# Side-chain swaps in a minibinder against a Streptomyces cation transporter

The surface covered by the binder runs from the target's N-terminal tail, across a helix bearing leucines and acidic residues, to a cysteine-containing loop and the end of a second helix. The target is a Streptomyces cation transporter, possibly just one domain of it, and the binder is a helical protein of 94 residues. All structures are computed, and every verdict on binding rests on a prediction rather than a measurement.

Target sequence: MALFRRKQETETGPAVVLTVEGMHCSSCGLLIDDELEEVPGVRSARTDVRSRRSTIRLEEGATVDTDALVAAVQRAGDYKARPAD

Starting binder: SFNFREESRELIDTIREAYRDPGMTLAEMKRLVDLRFRLLARAARMSPEERQRKQREMSELFDGYAAEAQKNLGDKAAQDRLFDEFIRKMEAVL

A model of the two together, with the target as the first chain:
Amino acid sequence: MALFRRKQETETGPAVVLTVEGMHCSSCGLLIDDELEEVPGVRSARTDVRSRRSTIRLEEGATVDTDALVAAVQRAGDYKARPAD
Amino acid sequence: SFNFREESRELIDTIREAYRDPGMTLAEMKRLVDLRFRLLARAARMSPEERQRKQREMSELFDGYAAEAQKNLGDKAAQDRLFDEFIRKMEAVL
Repeated sequence: MALFRRKQETETGPAVVLTVEGMHCSSCGLLIDDELEEVPGVRSARTDVRSRRSTIRLEEGATVDTDALVAAVQRAGDYKARPAD
Repeated sequence: SFNFREESRELIDTIREAYRDPGMTLAEMKRLVDLRFRLLARAARMSPEERQRKQREMSELFDGYAAEAQKNLGDKAAQDRLFDEFIRKMEAVL
């Protein structure tokens, strides 16, 4: 998917993991991923509905506010996110 | 490199996949349409006027589709026809 292809390989660089609640379908993950990828400094995002986790890969050297990532998830719909741990 | 027709097809395919997901709500599907179009418009470098016009046209098409879909709950054949019509109209806007 050329337009929505991630800019770089997804296996390198720093990552942030969020726990996400409120997902009820696998396509919800796509909506969340798209919103997260709009946040400056985000290289790619992958949300797994079954594990209830979003793994966000950052651009090398980027600093991204966790509150901005949580806000992106909430823009996608009636979802709630918090740092995993 | 960017290919508008290919990316438009990918947008349409994403919406078709969402339609087949029994957990997807109409509100979520509208958000997915709006977001995917915004990404496409940015990649295509649409003028603000063209982007706003097409965004409005697609939103109106979706709202019309959603209203008819809600009138035909429980009628699978009607649901499929309404969705297919929405897709055809959306393709014409793109």

Each variant is built on the running best and compared with it. Target residues are labelled as such, and all others belong to the binder.

## 1. E28I + R36E + L40I

All three swaps lie in binder helix 2. E28 hydrogen-bonds to target H24 and Y79, R36 rests against target F4 and forms a salt bridge with target D34, and L40 grazes target L3.

The variant ranks worse and cannot be placed reliably on the target. Isoleucine cannot supply the hydrogen bonds of E28, and E36 would bring a negative charge toward target D34, so either swap could be responsible.

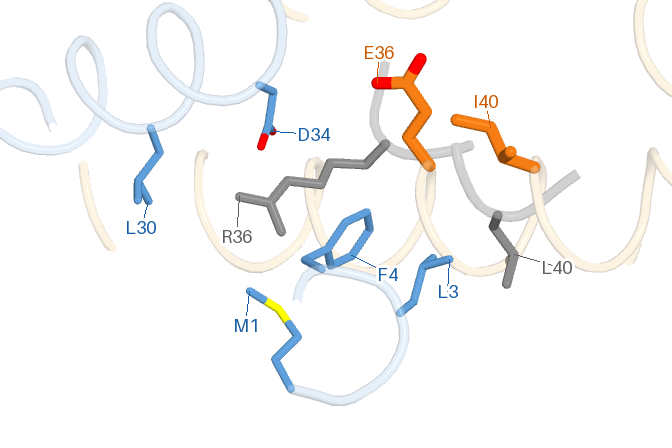
R36E and L40I laid onto the earlier pose near target L3, F4 and D34, with old side chains gray, new ones orange and target residues blue. Each close-up shows one of several predicted models, with close polar atoms joined by dashes; the text follows the consensus of the predictions, so the two can differ.

## 2. E28Q + R31K + L39K

E28 starts with its bonds to target H24 and Y79. Along the same helix, R31 brushes target L31, R75, A76 and G77, while L39 lies against target F4, D34 and E38.

This variant ranks far better and becomes the running best, carrying all three swaps forward. Q28 keeps the bond to target Y79, touches target L31 and bonds to the backbone of target A76. K31 bonds to the backbone of target R75. K39 retains contact with target F4 and forms salt bridges with target D34 and E37, although R38 loses its bridge to target E35.

Lysine plausibly suits position 39 because its hydrocarbon stem can meet the aromatic ring while its charged tip reaches the acids. The share owed to each swap is unknown.

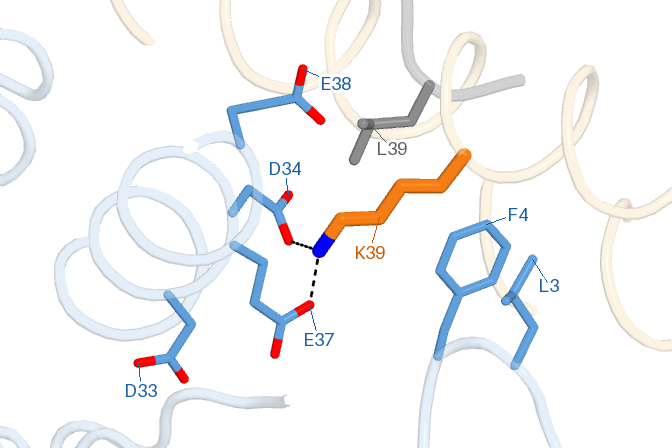
L39K beside target F4, D34, E37 and E38.

## 3. D21S + G23R + A27R

In the loop before helix 2, D21 touches target C25 and hydrogen-bonds to target S26 and S27. G23 just reaches target C25, and A27 has no regular partner.

The result ranks far worse. S21 and R23 both contact target H24, R23 pairs with target D78, and R27 skims target R75 and A76. The binder also moves, and E7, in helix 1, lets go of the target's tail. The new contacts apparently fail to replace those lost at the serines and the tail.

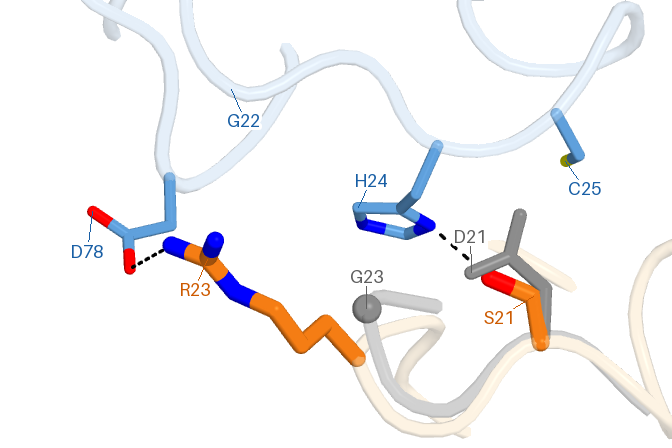
D21S and G23R near target H24, C25 and D78, with the old binder laid onto the new pose.

## 4. E10F + A18K + R36I

E10 forms a salt bridge with target R5, A18 lightly touches target S27, and R36 spans target F4 and D34.

Ranking far worse, this variant has no dependable docked structure. Two swaps remove the charged partners of target R5 and D34, a plausible cause, though a contribution from K18 cannot be excluded.

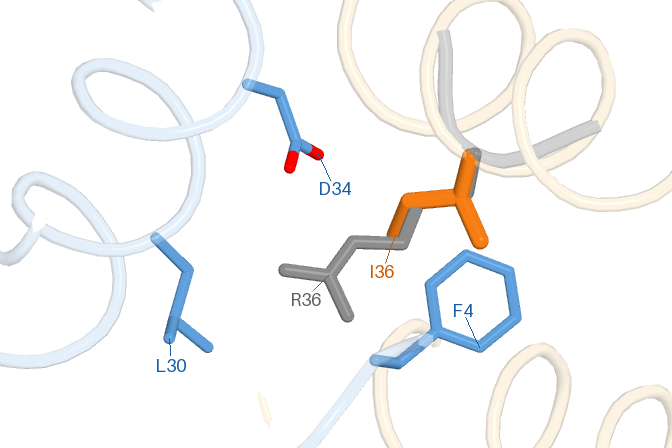
R36I laid onto the earlier pose beside target F4, L30 and D34.

## 5. G23R + Q79T

G23 sits at the edge of target C25, whereas Q79, in helix 4, makes no lasting contact.

The pair ranks far worse. R23 leans on target H24, the binder settles differently, and E7 again releases target A2 and L3. Since T79 stays off the interface, the arginine is the likelier cause: a large side chain may be hard to accommodate between the two loops.

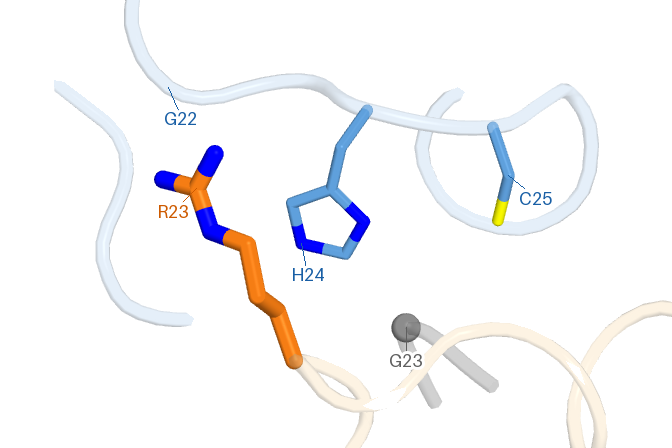
G23R beside target G22, H24 and C25.

## 6. G23R + Y65F

The same glycine, marginally in contact with target C25, is swapped together with Y65, a helix 3 residue with no consistent target partner.

Again the variant ranks far worse. F65 remains out of contact, R23 meets target H24, and the binder is displaced, losing the hold of E7 on the tail. The recurrence with different accompanying swaps strengthens the case against R23, although it is never tested alone.

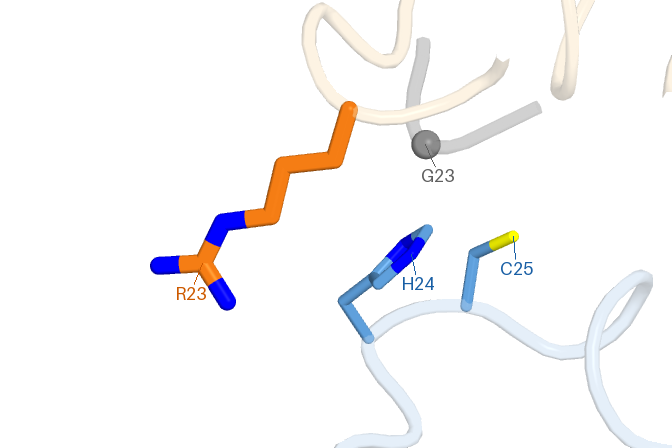
G23R next to target H24 and C25.

## 7. L11Y + G23I

L11, in helix 1, lies against target F4, and G23 makes its slight contact with target C25.

These swaps rank worse. Y11 has no persistent contact, I23 rests on target H24, and E7 loses target A2 and L3. Tyrosine may fit poorly beside the tail, or the loop may need the small size and backbone freedom of glycine.

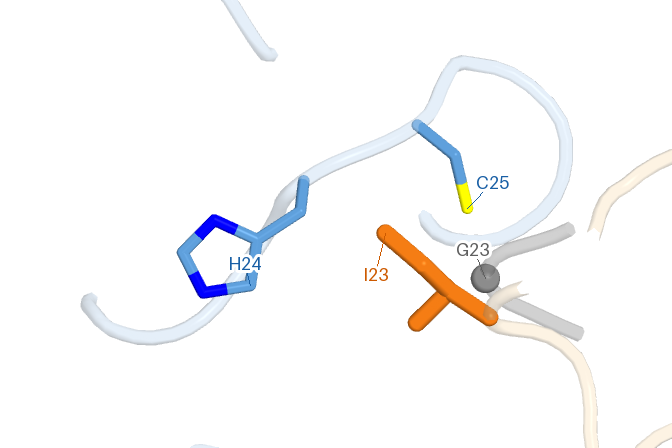
G23I next to target H24 and C25.

## 8. I15L + M24R

I15 has no stable contact with the target, while the loop residue M24 nestles against target C25 and S27.

The outcome ranks far worse. L15 stays out of contact, but R24 turns to target L31 and hydrogen-bonds to target Y79. The binder repositions and E7 detaches from the tail. A flexible, uncharged methionine probably fits this loop better than arginine, whose tip needs polar partners.

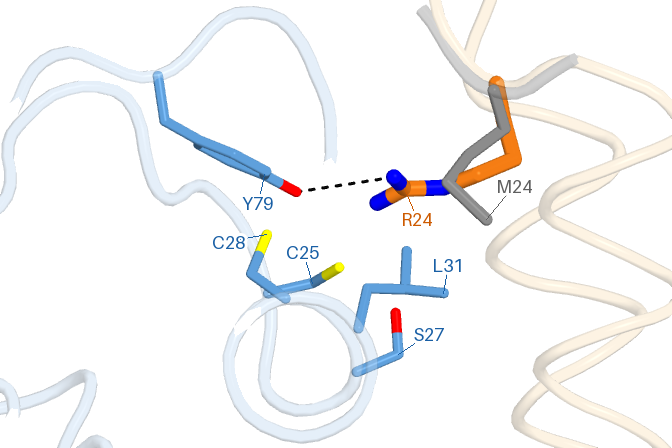
M24R among target C25, S27, L31 and Y79, with the old binder laid onto the new pose.

## 9. E10R + L35V

E10 pairs with target R5, and L35, in helix 2, lies across target D34, E35 and E38.

Together the swaps rank far worse. R10 finds no regular partner, V35 reaches only target D34, and the tail contacts of E7 disappear. Both swaps could hurt, since R10 puts like charges together and valine is shorter than leucine and less suited to a helix.

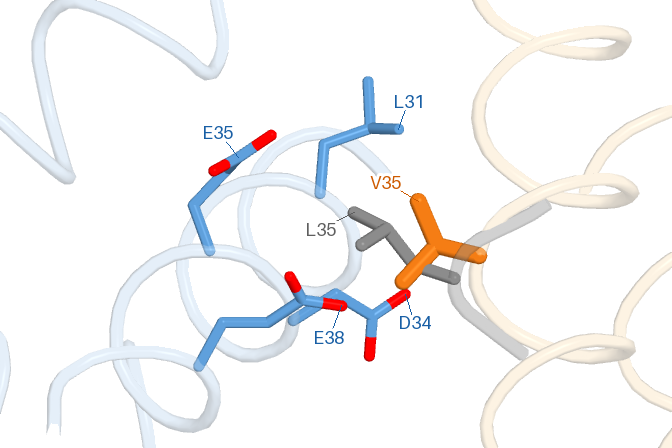
L35V facing target L31, D34, E35 and E38.

## 10. G23F + Q28E

G23 is only just within reach of target C25. Q28 touches target L31 and bonds to target Y79 and the backbone of target A76.

This combination ranks far worse. F23 rests against target C25, E28 trades target A76 for target H24, and R38 loses its bridge to target E38. Glutamine can donate a hydrogen bond to a backbone carbonyl, which charged glutamate cannot. That may matter, but the bulk of F23 is an equally available explanation.

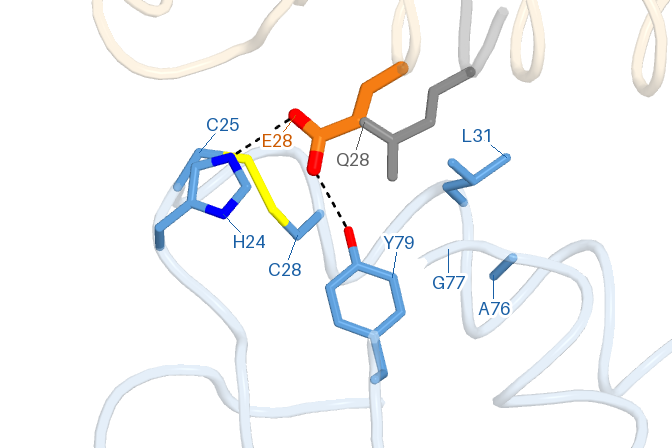
Q28E among target H24, L31, A76 and Y79.

## 11. L32I + R36K

L32 makes a hydrophobic contact with target L31, and a helical turn away R36 engages target F4 and D34.

Conservative as they look, the swaps rank far worse and leave the binding geometry uncertain. Lysine keeps the charge but lacks the flat guanidinium group of arginine, which may be needed here. Isoleucine, branched close to the backbone, could also disturb the helix.

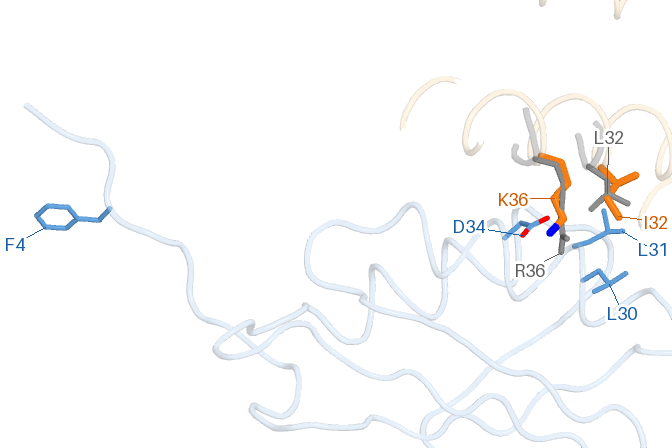
R36K and L32I near target F4, L30, L31 and D34.

## 12. E7I + K39H

E7 touches target A2 and L3 and bonds to the backbone of target L3 and F4. K39 meets target F4 and pairs with target D34 and E37.

The variant ranks worse. I7 makes no sustained contact, H39 only grazes target L30, and the binder changes position. The likely cost is polar: isoleucine has no side-chain hydrogen bonds to offer, and histidine is shorter than lysine and mostly uncharged.

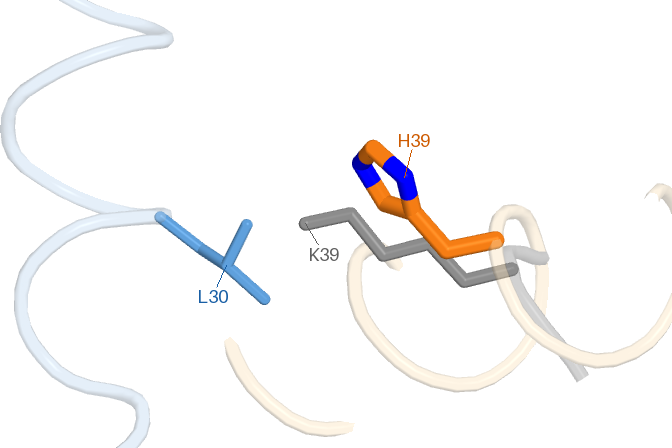
K39H near target L30, with the old binder laid onto the new pose.

## 13. S1L + D21L + R36K

S1 brushes target M1, D21 bonds to target S26 and S27, and R36 holds target F4 and D34.

This set ranks far worse, and no trustworthy pose emerges. Leucine cannot hydrogen-bond to the serines, which may explain part of the loss. Every replacement of R36 so far has also coincided with an uncertain pose, though always alongside other swaps.

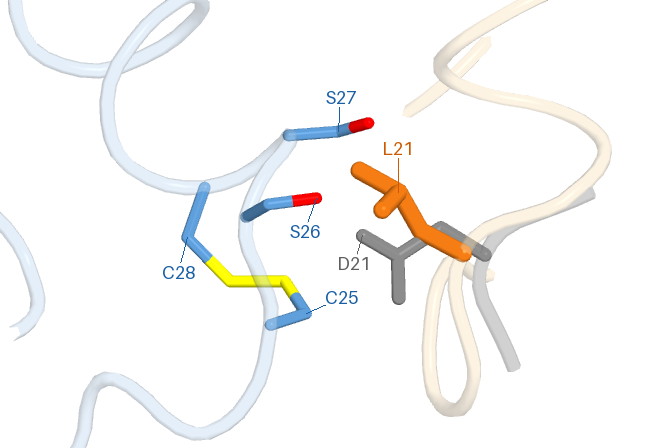
D21L laid onto the earlier pose beside target C25, S26, S27 and C28.

## 14. L32M + R42L

L32 contacts target L31, and R42, further along helix 2, forms a salt bridge with target E38.

The pair ranks better, and both swaps enter the running best. M32 touches target L30 as well as L31, and M24 gains target C28. L42 has no lasting contact, and D21 gives up target S26. The longer, flexible methionine may cover the target's leucines more fully, but its effect is not separated from that of L42.

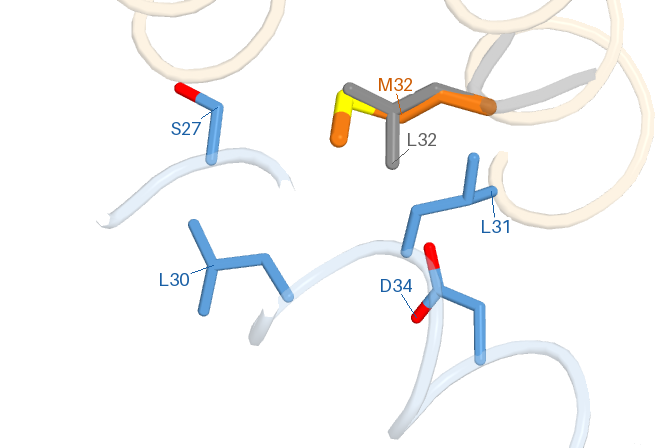
L32M beside target S27, L30, L31 and D34.

## 15. S1G + F2Y + A43L

S1 and F2 make glancing contacts with target M1 and L3, respectively. A43, in helix 2, sits against target L3.

The three rank far worse, with no reliable placement on the target. Leucine at 43 might crowd the tail where alanine fits, but there are no modelled contacts to confirm this or to clear the other swaps.

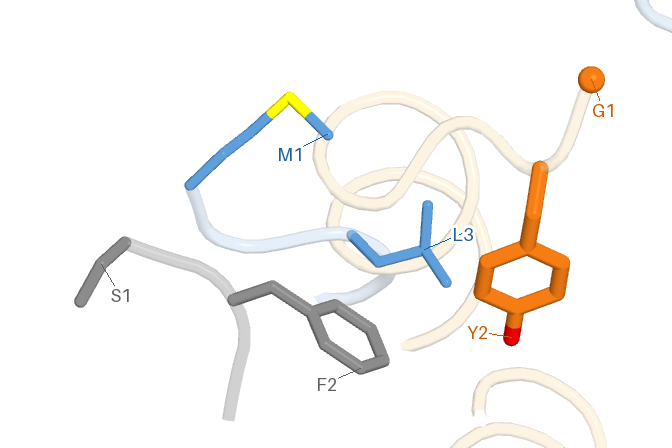
S1G and F2Y laid onto the earlier pose near target M1 and L3.

## 16. M32L + K39L

M32 covers target L30 and L31, while K39 touches target F4 and pairs with target E37. Both swaps restore starting residues.

The reversal ranks far worse. In a rearranged complex, L32 still meets both leucines and adds target S27, but L39 merely skims target L30 and D21 loses target S27. Because the hydrophobic contacts at 32 survive, the missing charge at 39 is the more probable cause.

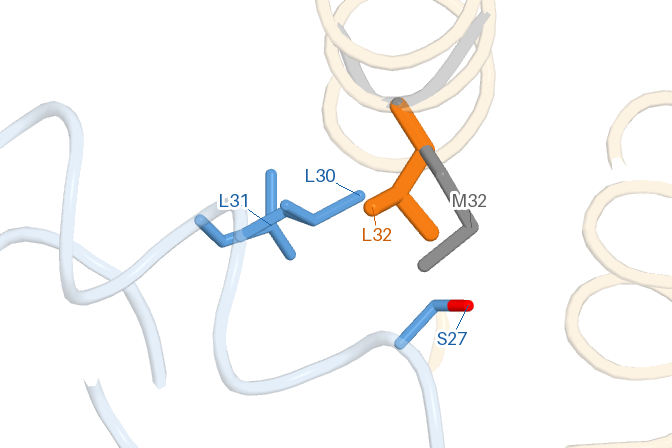
M32L beside target S27, L30 and L31, with the old binder laid onto the new pose.

## What the target asks of a binder

The best design overall is variant 14, which carries E28Q + R31K + L32M + L39K + R42L. It ranks far better than the start, and its interface is predicted with confidence.

Final binder: SFNFREESRELIDTIREAYRDPGMTLAQMKKMVDLRFRKLALAARMSPEERQRKQREMSELFDGYAAEAQKNLGDKAAQDRLFDEFIRKMEAVL

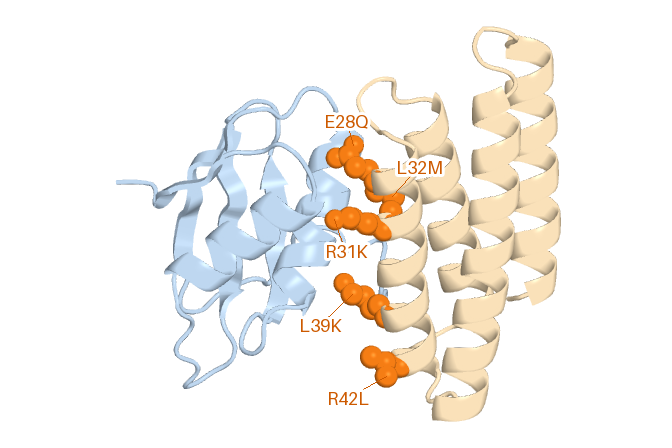
The final complex, with the target pale blue, the binder pale orange and side chains that differ from the start as orange spheres.

Since swaps always come in groups, preferences at single positions are inferences. Along the target's acidic helix, the predictions favor long positive side chains: R36 for target D34, R38 for target E38 and K39 for target E37. Beside them, L35 lies across the helix and M32 covers target L30 and L31. The salt bridge from position 42 appears dispensable.

At the target's tail, they favor E7 for backbone hydrogen bonds, E10 beside target R5, leucines at 11 and 40 against target F4, and a small A43 against target L3. At the opposite end, they favor D21 for target S27, M24 against the cysteines, and hydrogen-bond donors, Q28 and K31, for the backbone of target A76 and R75.

The predictions argue against bulk at 23, any tested replacement of R36, loss of the positive charge at 39, and new contacts around the cysteine loop that come at the expense of the binder's hold on the tail.